# Mutations in a nanobody against a DUF1828 domain-containing protein

The starting design was a 112-residue nanobody, modelled against a helix and a strand of a DUF1828 domain-containing protein from the Bacteroidota/Chlorobiota group. Every structure and every verdict on binding here came from prediction, not measurement.

Target sequence: MKSKASWVELYRNKKGVIYQCENTHKFIVEFGGTTTFFTFQQFKDFGRVIAQINLNVMLERIERAFDVEIIYLPQNDQIYQLEVCEVYYLKDLLAGAKAFLELNSLLHELAISAFETENCSIA

Starting nanobody: EVQLVESGGGLVQAGGSLRLSCVASGITSDLDRMAWYRQPPGNERDWVATIQYDVPFYADSVKGRFTVSRDNAKNTLYLQMNSLEPEDTATYYCWDIRRDIWGQGTLVTVSS

A model of the two together, with the target as the first chain:
Amino acid sequence: MKSKASWVELYRNKKGVIYQCENTHKFIVEFGGTTTFFTFQQFKDFGRVIAQINLNVMLERIERAFDVEIIYLPQNDQIYQLEVCEVYYLKDLLAGAKAFLELNSLLHELAISAFETENCSIA
Amino acid sequence: EVQLVESGGGLVQAGGSLRLSCVASGITSDLDRMAWYRQPPGNERDWVATIQYDVPFYADSVKGRFTVSRDNAKNTLYLQMNSLEPEDTATYYCWDIRRDIWGQGTLVTVSS
């Protein structure tokens, strides 16, 4: 069991939460009872895969007996089997975390974070 | 029914290059989630590379030397193997992740 004391929450929704570990800088995705650890590059690649899932196509397949999308991550020892609702929330979760990271990067670039006594939190 | 057929295997000298093909038949559209595995003689299958949509993933042992790609117009998955080493000797299999279908394999032998 890993301690969450060093994990900074990036974004949360109904189905999951994404953190970044302060010590290792790895990303932690808790989604649908599954926890996956990613390096920065793995997290970006995962996000690119999830972003490319076409929900309209999934809805058509569901009516034709296909009801899950399977995403295979052997380096992370993980398989995601995602229903349409889960894809929707996972897309939202990843987009929210990306937006949080981009805003923090912008604030750092503009030196705005120097006016705050703590890390920027925009949730 | 969907079938996968690998080809392009053979004997090659260390340092050489080879391109494997995996042709899908019976499929009407996408090879969106595909992978390459290999089985060295006397060993279990090891993951080599995965392509999911247009995002490639590689095992550390092949990163920088192998490239996975796909041509949907030809229903074909490719594995370009450069800077081959004797340790790359194996039967290479393609796998359709979504359909859970494997090809029959193609043998690659890298001589020193």

Numbering is sequential along each chain, with no antibody scheme applied. The binder's CDR2 covered the target's helical residues Asp45, Arg48, Val49 and Gln52. On the strand, target Tyr72 lay among binder Tyr37, Gln52, Trp95 and Ile97, while framework Trp47 rested on the target loop at Pro74 and Gln75. Binder Arg33 and Arg98 each formed a salt bridge with target Glu69, close to the like charge of target Arg61. Each variant was compared with the template it was made from, the best design up to that point.

1. D32N removed the charge from a CDR1 aspartate that had no consistent contact with the target. The calculation was indifferent, and the template stayed. Asn32 found no partner either, which probably explains the lack of effect.

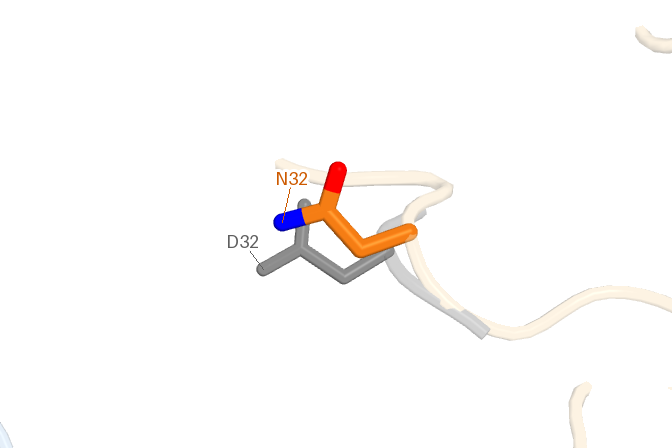
D32N, with no target residue near enough to draw; close-ups show old side chains in gray, new ones in orange and target residues in blue. The close-ups each come from a single predicted structure, whose polar contacts are dashed; the description keeps to bonds found in a majority of the models.

2. R33F replaced the CDR1 arginine that paired with target Glu69 and hydrogen-bonded to the backbone of target Ile70. The calculation favored it, and it became the template. Phe33 lay against target Ile71, while binder Tyr53 lost a hydrogen bond to target Glu69. Nonpolar packing, perhaps with less repulsion from target Arg61, apparently outweighed the lost polar bonds.

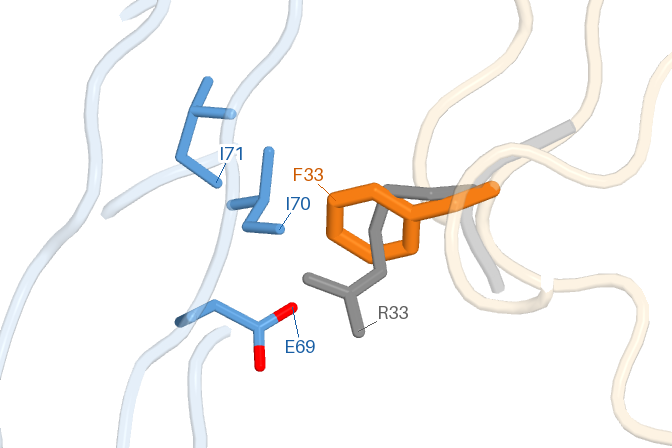
R33F beside target Glu69, Ile70 and Ile71.

3. Q52K, W95A and R98G altered CDR2 and CDR3 together. Binder Gln52 had touched target Val49 and Tyr72, bonding to the latter's backbone; Trp95 had leaned on that same tyrosine, and Arg98 had paired with target Glu69. This variant was strongly disfavored. It could not be placed reliably on the target, so the cause is uncertain, although it removed both an aromatic surface and a salt-bridging group.

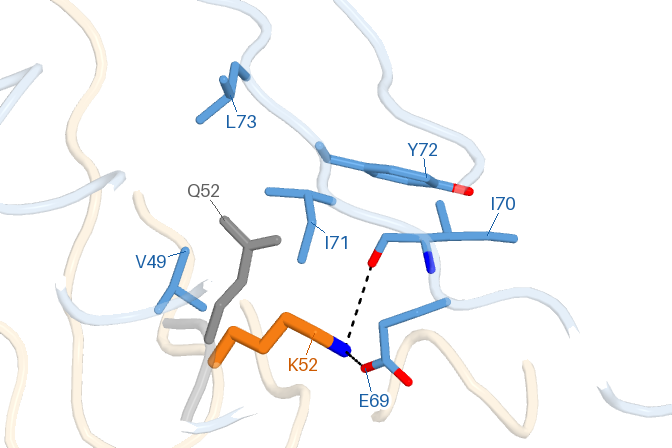
Q52K with target Val49 and Glu69 through Leu73.

4. F57R and Y58A in CDR2 came with I97T in CDR3. Phe57 had covered target Asp45, Val49 and Leu73, the backbone of Tyr58 had bonded to target Gln75, and Ile97 had touched target Tyr72. The set was favored, and all three mutations were carried forward. Arg57 lay against target Gln75, Ala58 kept the backbone bond, and Thr97 had no stable contact. Binder Asp54 gained a salt bridge and a backbone hydrogen bond with target Arg48, and Phe33 reached target Glu69, while binder Gln52 stopped packing against target Tyr72. The benefit may have come from this resettling, but no single mutation can be credited.

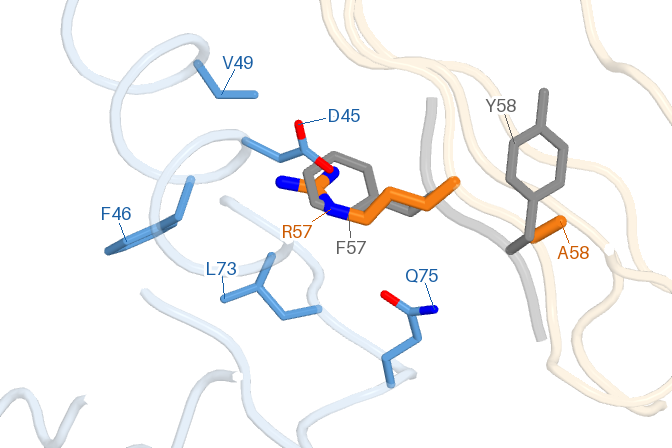
F57R and Y58A near target Asp45, Val49, Leu73 and Gln75.

5. F33Y, Y53K and A58I changed the ring on target Glu69 and Ile71, the CDR2 tyrosine over target Val49, Gln52 and Ile53, and the alanine bonded to target Gln75. The calculation disfavored them by a wide margin and gave no trustworthy pose. Lysine may be a poor substitute for a ring on that partly nonpolar patch, though its effect was not isolated.

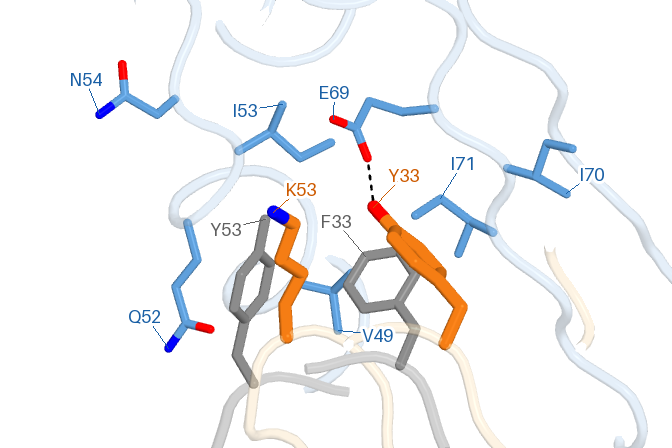
Y53K and F33Y with target Val49, Gln52, Ile53, Glu69 and Ile71.

6. Q52L, Y53S and V55T replaced CDR2 residues that all touched target Val49, with Val55 also meeting target Asp45 and Arg48. The result was heavily disfavored, and its position on the target was unresolved. Shrinking Tyr53 and adding a hydroxyl at binder position 55 plausibly eroded the nonpolar cover over the helix.

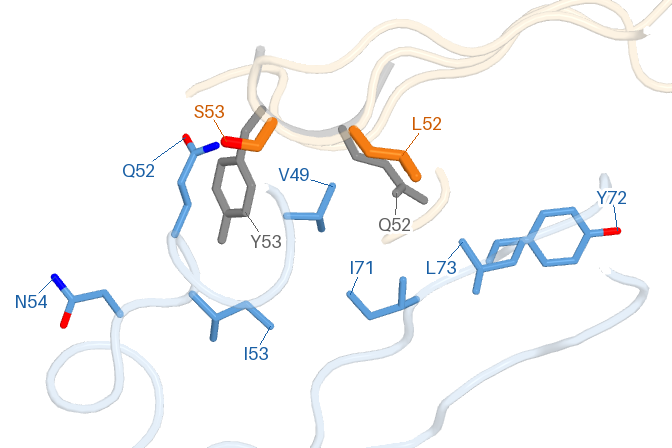
Q52L and Y53S laid onto the template's pose, near target Val49, Gln52, Ile53 and Tyr72.

7. Y53L exchanged the tyrosine over target Val49, Gln52 and Ile53 for an aliphatic residue, and A58F enlarged the alanine beside target Gln75. The calculation strongly disfavored the pair. Without a dependable model of the complex, loss of one ring could not be distinguished from addition of the other.

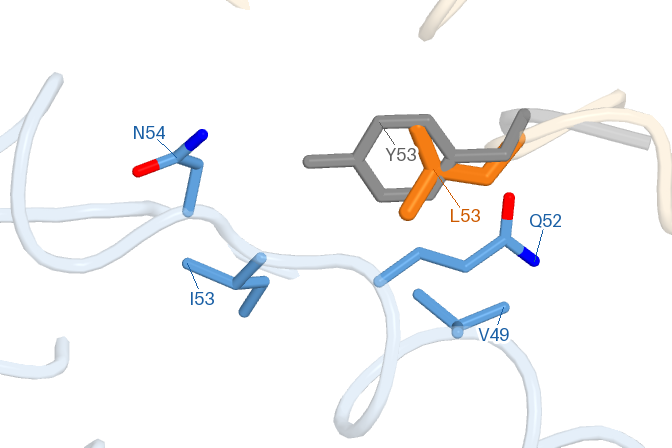
Y53L superimposed on the template's pose, with target Val49, Gln52, Ile53 and Asn54.

8. Q52Y replaced the glutamine that met target Val49 and the backbone of Tyr72, and R57F returned the arginine on target Gln75 to phenylalanine. Favored by the calculation, this variant became the template. Tyr52 kept the glutamine's contacts and added target Ile71, while Phe57 settled on target Asp45 and Val49. Binder Tyr53 left target Val49, and Asp54 lost its backbone bond with target Arg48. Together the new rings probably covered the nonpolar surface between helix and strand more fully.

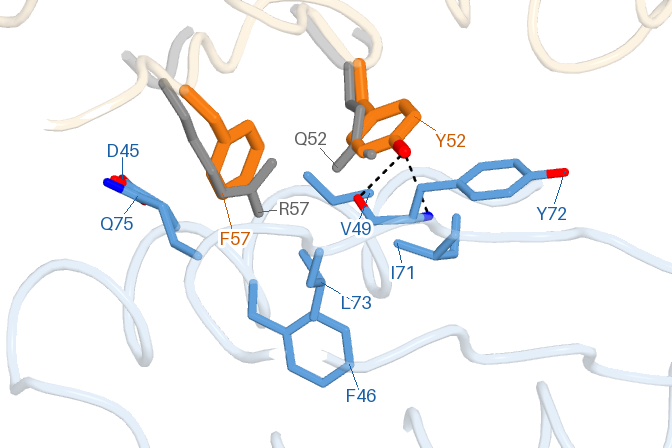
Q52Y and R57F among target Asp45, Val49, Ile71, Tyr72 and Gln75.

9. V55R put a long cation in place of the valine against target Asp45, Arg48 and Val49, while A58M lengthened the residue bonded to target Gln75. The combination was sharply disfavored, with no credible docking. Although target Asp45 offered an opposite charge, the arginine may have been crowded, or repelled by target Arg48.

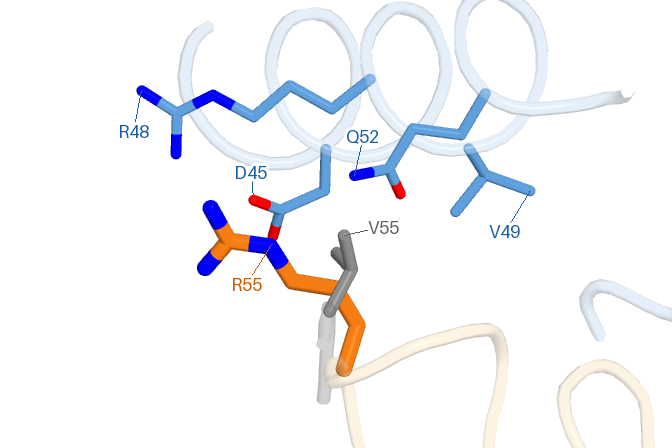
V55R facing target Asp45, Arg48, Val49 and Gln52.

10. Y52W, Y53L and W95L changed the aromatics resting, respectively, on target Val49 and Ile71, on target Gln52 and Ile53, and on target Tyr72. The calculation disfavored this variant severely and left its orientation uncertain. All the replacements were hydrophobic, which suggests that shape mattered in at least one of these places.

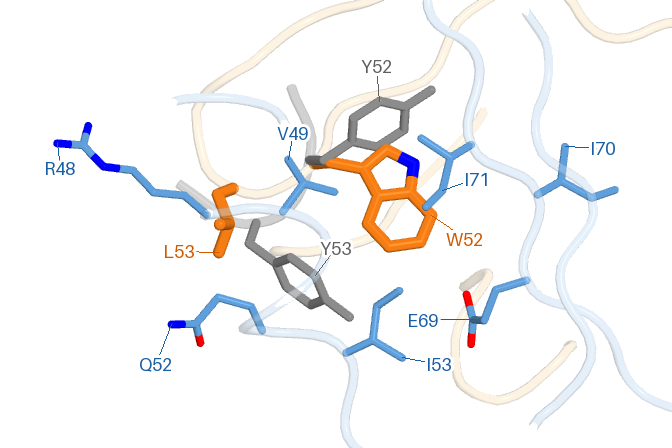
Y52W and Y53L with target Val49, Gln52, Ile53 and Ile71.

11. T97G removed a CDR3 side chain that, in this template, touched target Tyr72. It was strongly disfavored. Gly97 made no lasting contact, and binder Phe33 came off target Ile71, although Tyr53 regained target Val49. Beyond the lost packing, glycine may have loosened CDR3 and disturbed its neighbors.

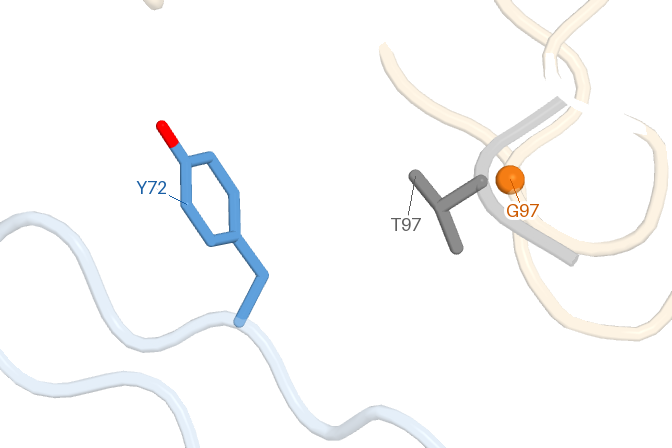
T97G next to target Tyr72.

12. F33T, P56S and T97D replaced the ring on target Glu69 and Ile71, a CDR2 proline that only grazed target Asp45, and the threonine on target Tyr72. These were greatly disfavored, and no clear pose emerged. The lost ring, a freer backbone or a charge beside target Tyr72 could each have contributed.

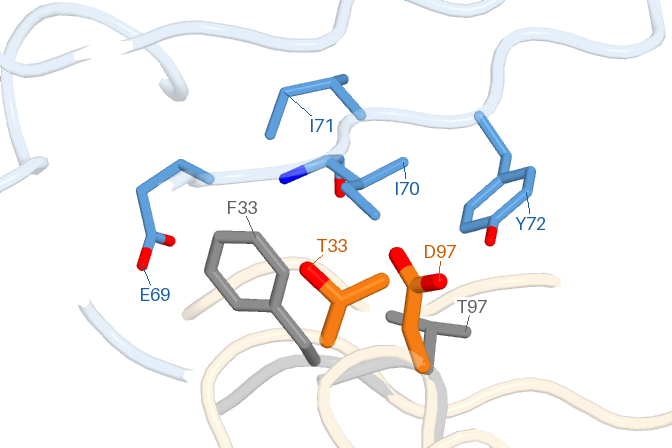
T97D and F33T laid onto the template's pose, along target Glu69 through Tyr72.

13. Y53V shortened the residue on target Gln52 and Ile53, and R98K swapped the cation paired with target Glu69. The calculation heavily disfavored the variant. Lys98 kept the salt bridge, still near target Arg61, whereas Val53 reached target Gln52 but no longer Ile53. That points toward the missing ring, though neither mutation was tried alone.

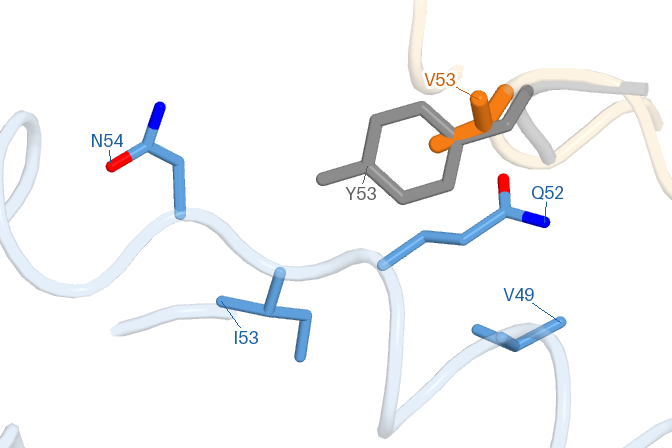
Y53V beside target Val49, Gln52, Ile53 and Asn54.

14. V55R, now by itself, replaced the valine nestled among target Asp45, Arg48 and Val49. It was disfavored by a large margin and yielded no reliable complex. Arginine here was therefore enough to spoil the predicted interface, presumably through its size or charge.

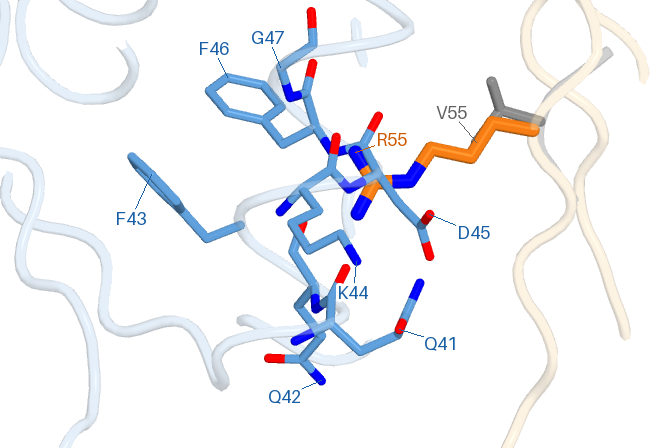
V55R placed on the template's pose, with target Gln41 through Gly47.

15. F33N, D54Y and V55F came together. Phe33 had touched target Glu69 and Ile71, Asp54 had paired with target Arg48 and hydrogen-bonded to target Gln52, and Val55 had sat against the helix. The calculation strongly disfavored the set and could not settle its placement. Losing the CDR1 ring or the salt bridge, or crowding the helix, are all possible causes.

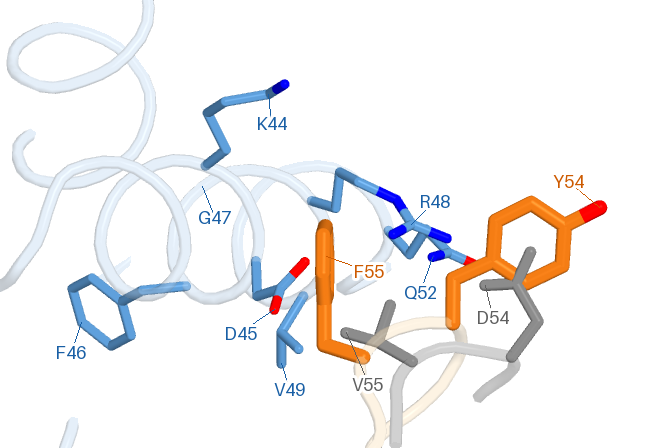
V55F and D54Y laid onto the template's pose, near target Asp45, Arg48, Val49 and Gln52.

16. Y52L replaced the tyrosine spanning target Val49, Ile71 and the Tyr72 backbone, and R98Y replaced the arginine paired with target Glu69. This pair was sharply disfavored. Leu52 retained only target Val49, which binder Tyr53 also regained, and Tyr98 merely brushed target Val68 and Glu69. Both mutations gave up contacts with the strand, a likely source of the penalty.

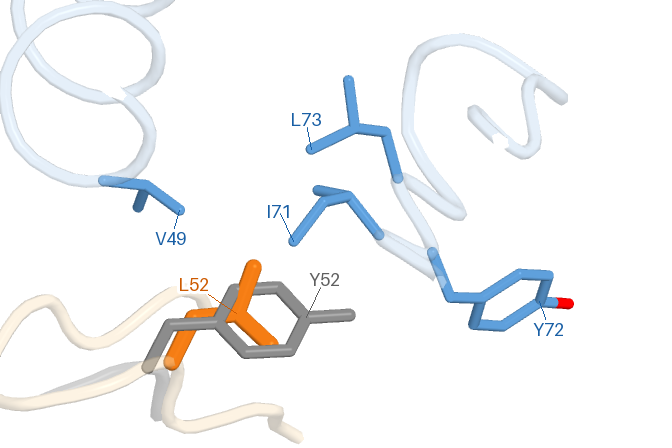
Y52L with target Val49, Ile71, Tyr72 and Leu73.

17. V55D introduced an acid where valine met target Asp45, Arg48 and Val49. The calculation greatly disfavored it. Asp55 formed a salt bridge with target Arg48 and a hydrogen bond with target Gln52, but binder Asp54 lost those very interactions. The new acid seems only to have taken its neighbor's partners, at the cost of the valine's contacts with target Asp45 and Val49.

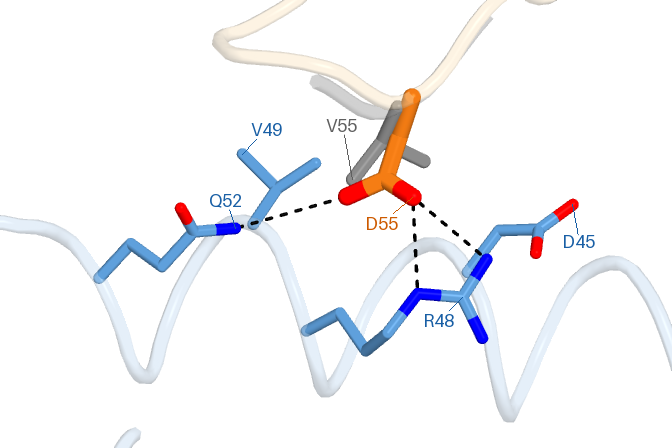
V55D among target Asp45, Arg48, Val49 and Gln52.

18. Y53S and V55N put small polar residues in place of the ring on target Gln52 and Ile53 and the valine on the helix. The variant was severely disfavored, and no convincing arrangement was found. A loss of close nonpolar fit would agree with the other substitutions at these positions.

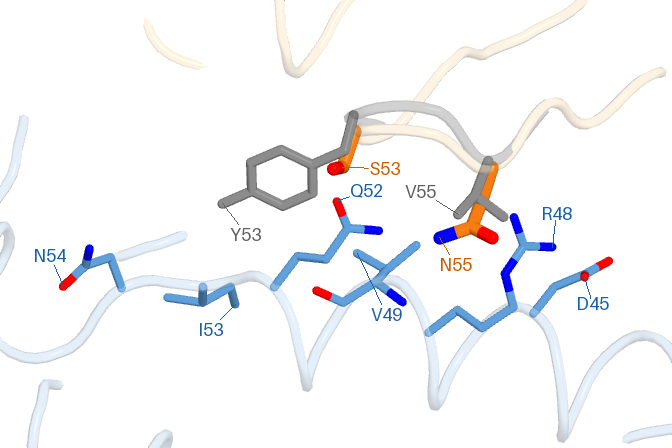
V55N and Y53S superimposed on the template's pose, with target Asp45, Arg48, Val49, Gln52 and Ile53.

19. F33Y added a hydroxyl to the ring on target Glu69 and Ile71. It was neither favored nor disfavored to any clear degree, so Phe33 stayed. Tyr33 preserved both contacts and hydrogen-bonded to target Glu69, a bond that perhaps only repaid the cost of taking those groups out of water.

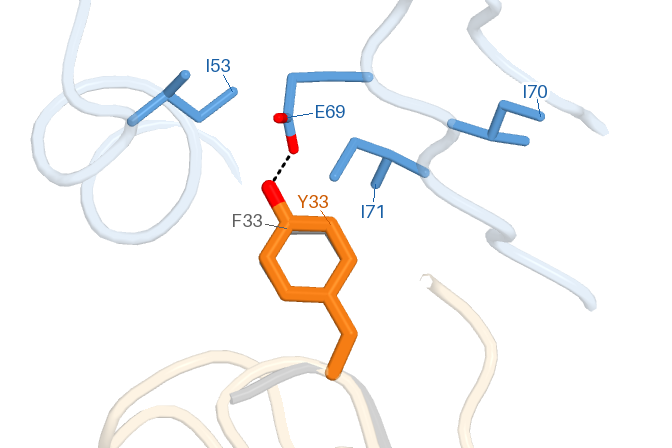
F33Y near target Ile53, Glu69, Ile70 and Ile71.

The best design overall was variant 8, which the calculation strongly favored over the start and modelled with a confident interface. It carried R33F, Q52Y, Y58A and I97T, with position 57 back at its original phenylalanine.

Final nanobody: EVQLVESGGGLVQAGGSLRLSCVASGITSDLDFMAWYRQPPGNERDWVATIYYDVPFAADSVKGRFTVSRDNAKNTLYLQMNSLEPEDTATYYCWDTRRDIWGQGTLVTVSS

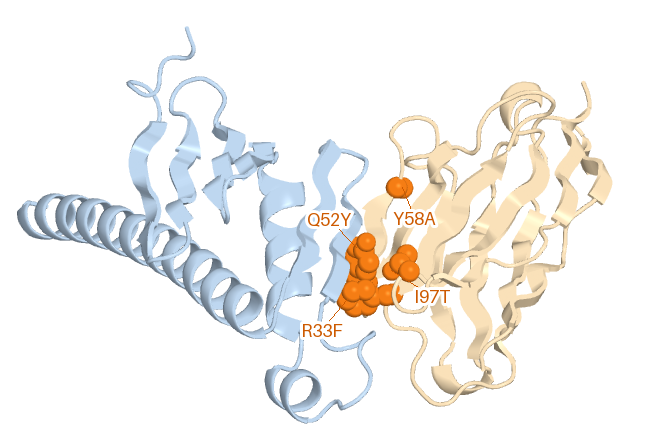
The final complex, with the target in pale blue, the binder in pale orange and side chains that differ from the start as orange spheres.

Against this target, the predictions favored aromatic cover over the nonpolar surface around target Val49, Ile53 and Ile71. In the binder, that meant phenylalanine or tyrosine at 33, Tyr52 linking helix to strand, Tyr53 reaching target Ile53, and Phe57 on the helix, although positions 52, 53 and 57 were only changed in combinations. They also favored a compact, nonpolar Val55, with Trp95 and Thr97 against target Tyr72.

Around that core, the preferred model paired binder Asp54 with target Arg48 and binder Arg98 with target Glu69, while binder Trp47, Asp60 and the Ala58 backbone held the target loop at Gln75. The clearest things to avoid, each disfavored on its own, were arginine or aspartate at binder position 55 and glycine at 97. Every variant lacking Tyr53 was also strongly disfavored, and a new salt bridge brought no predicted benefit when it displaced an existing one.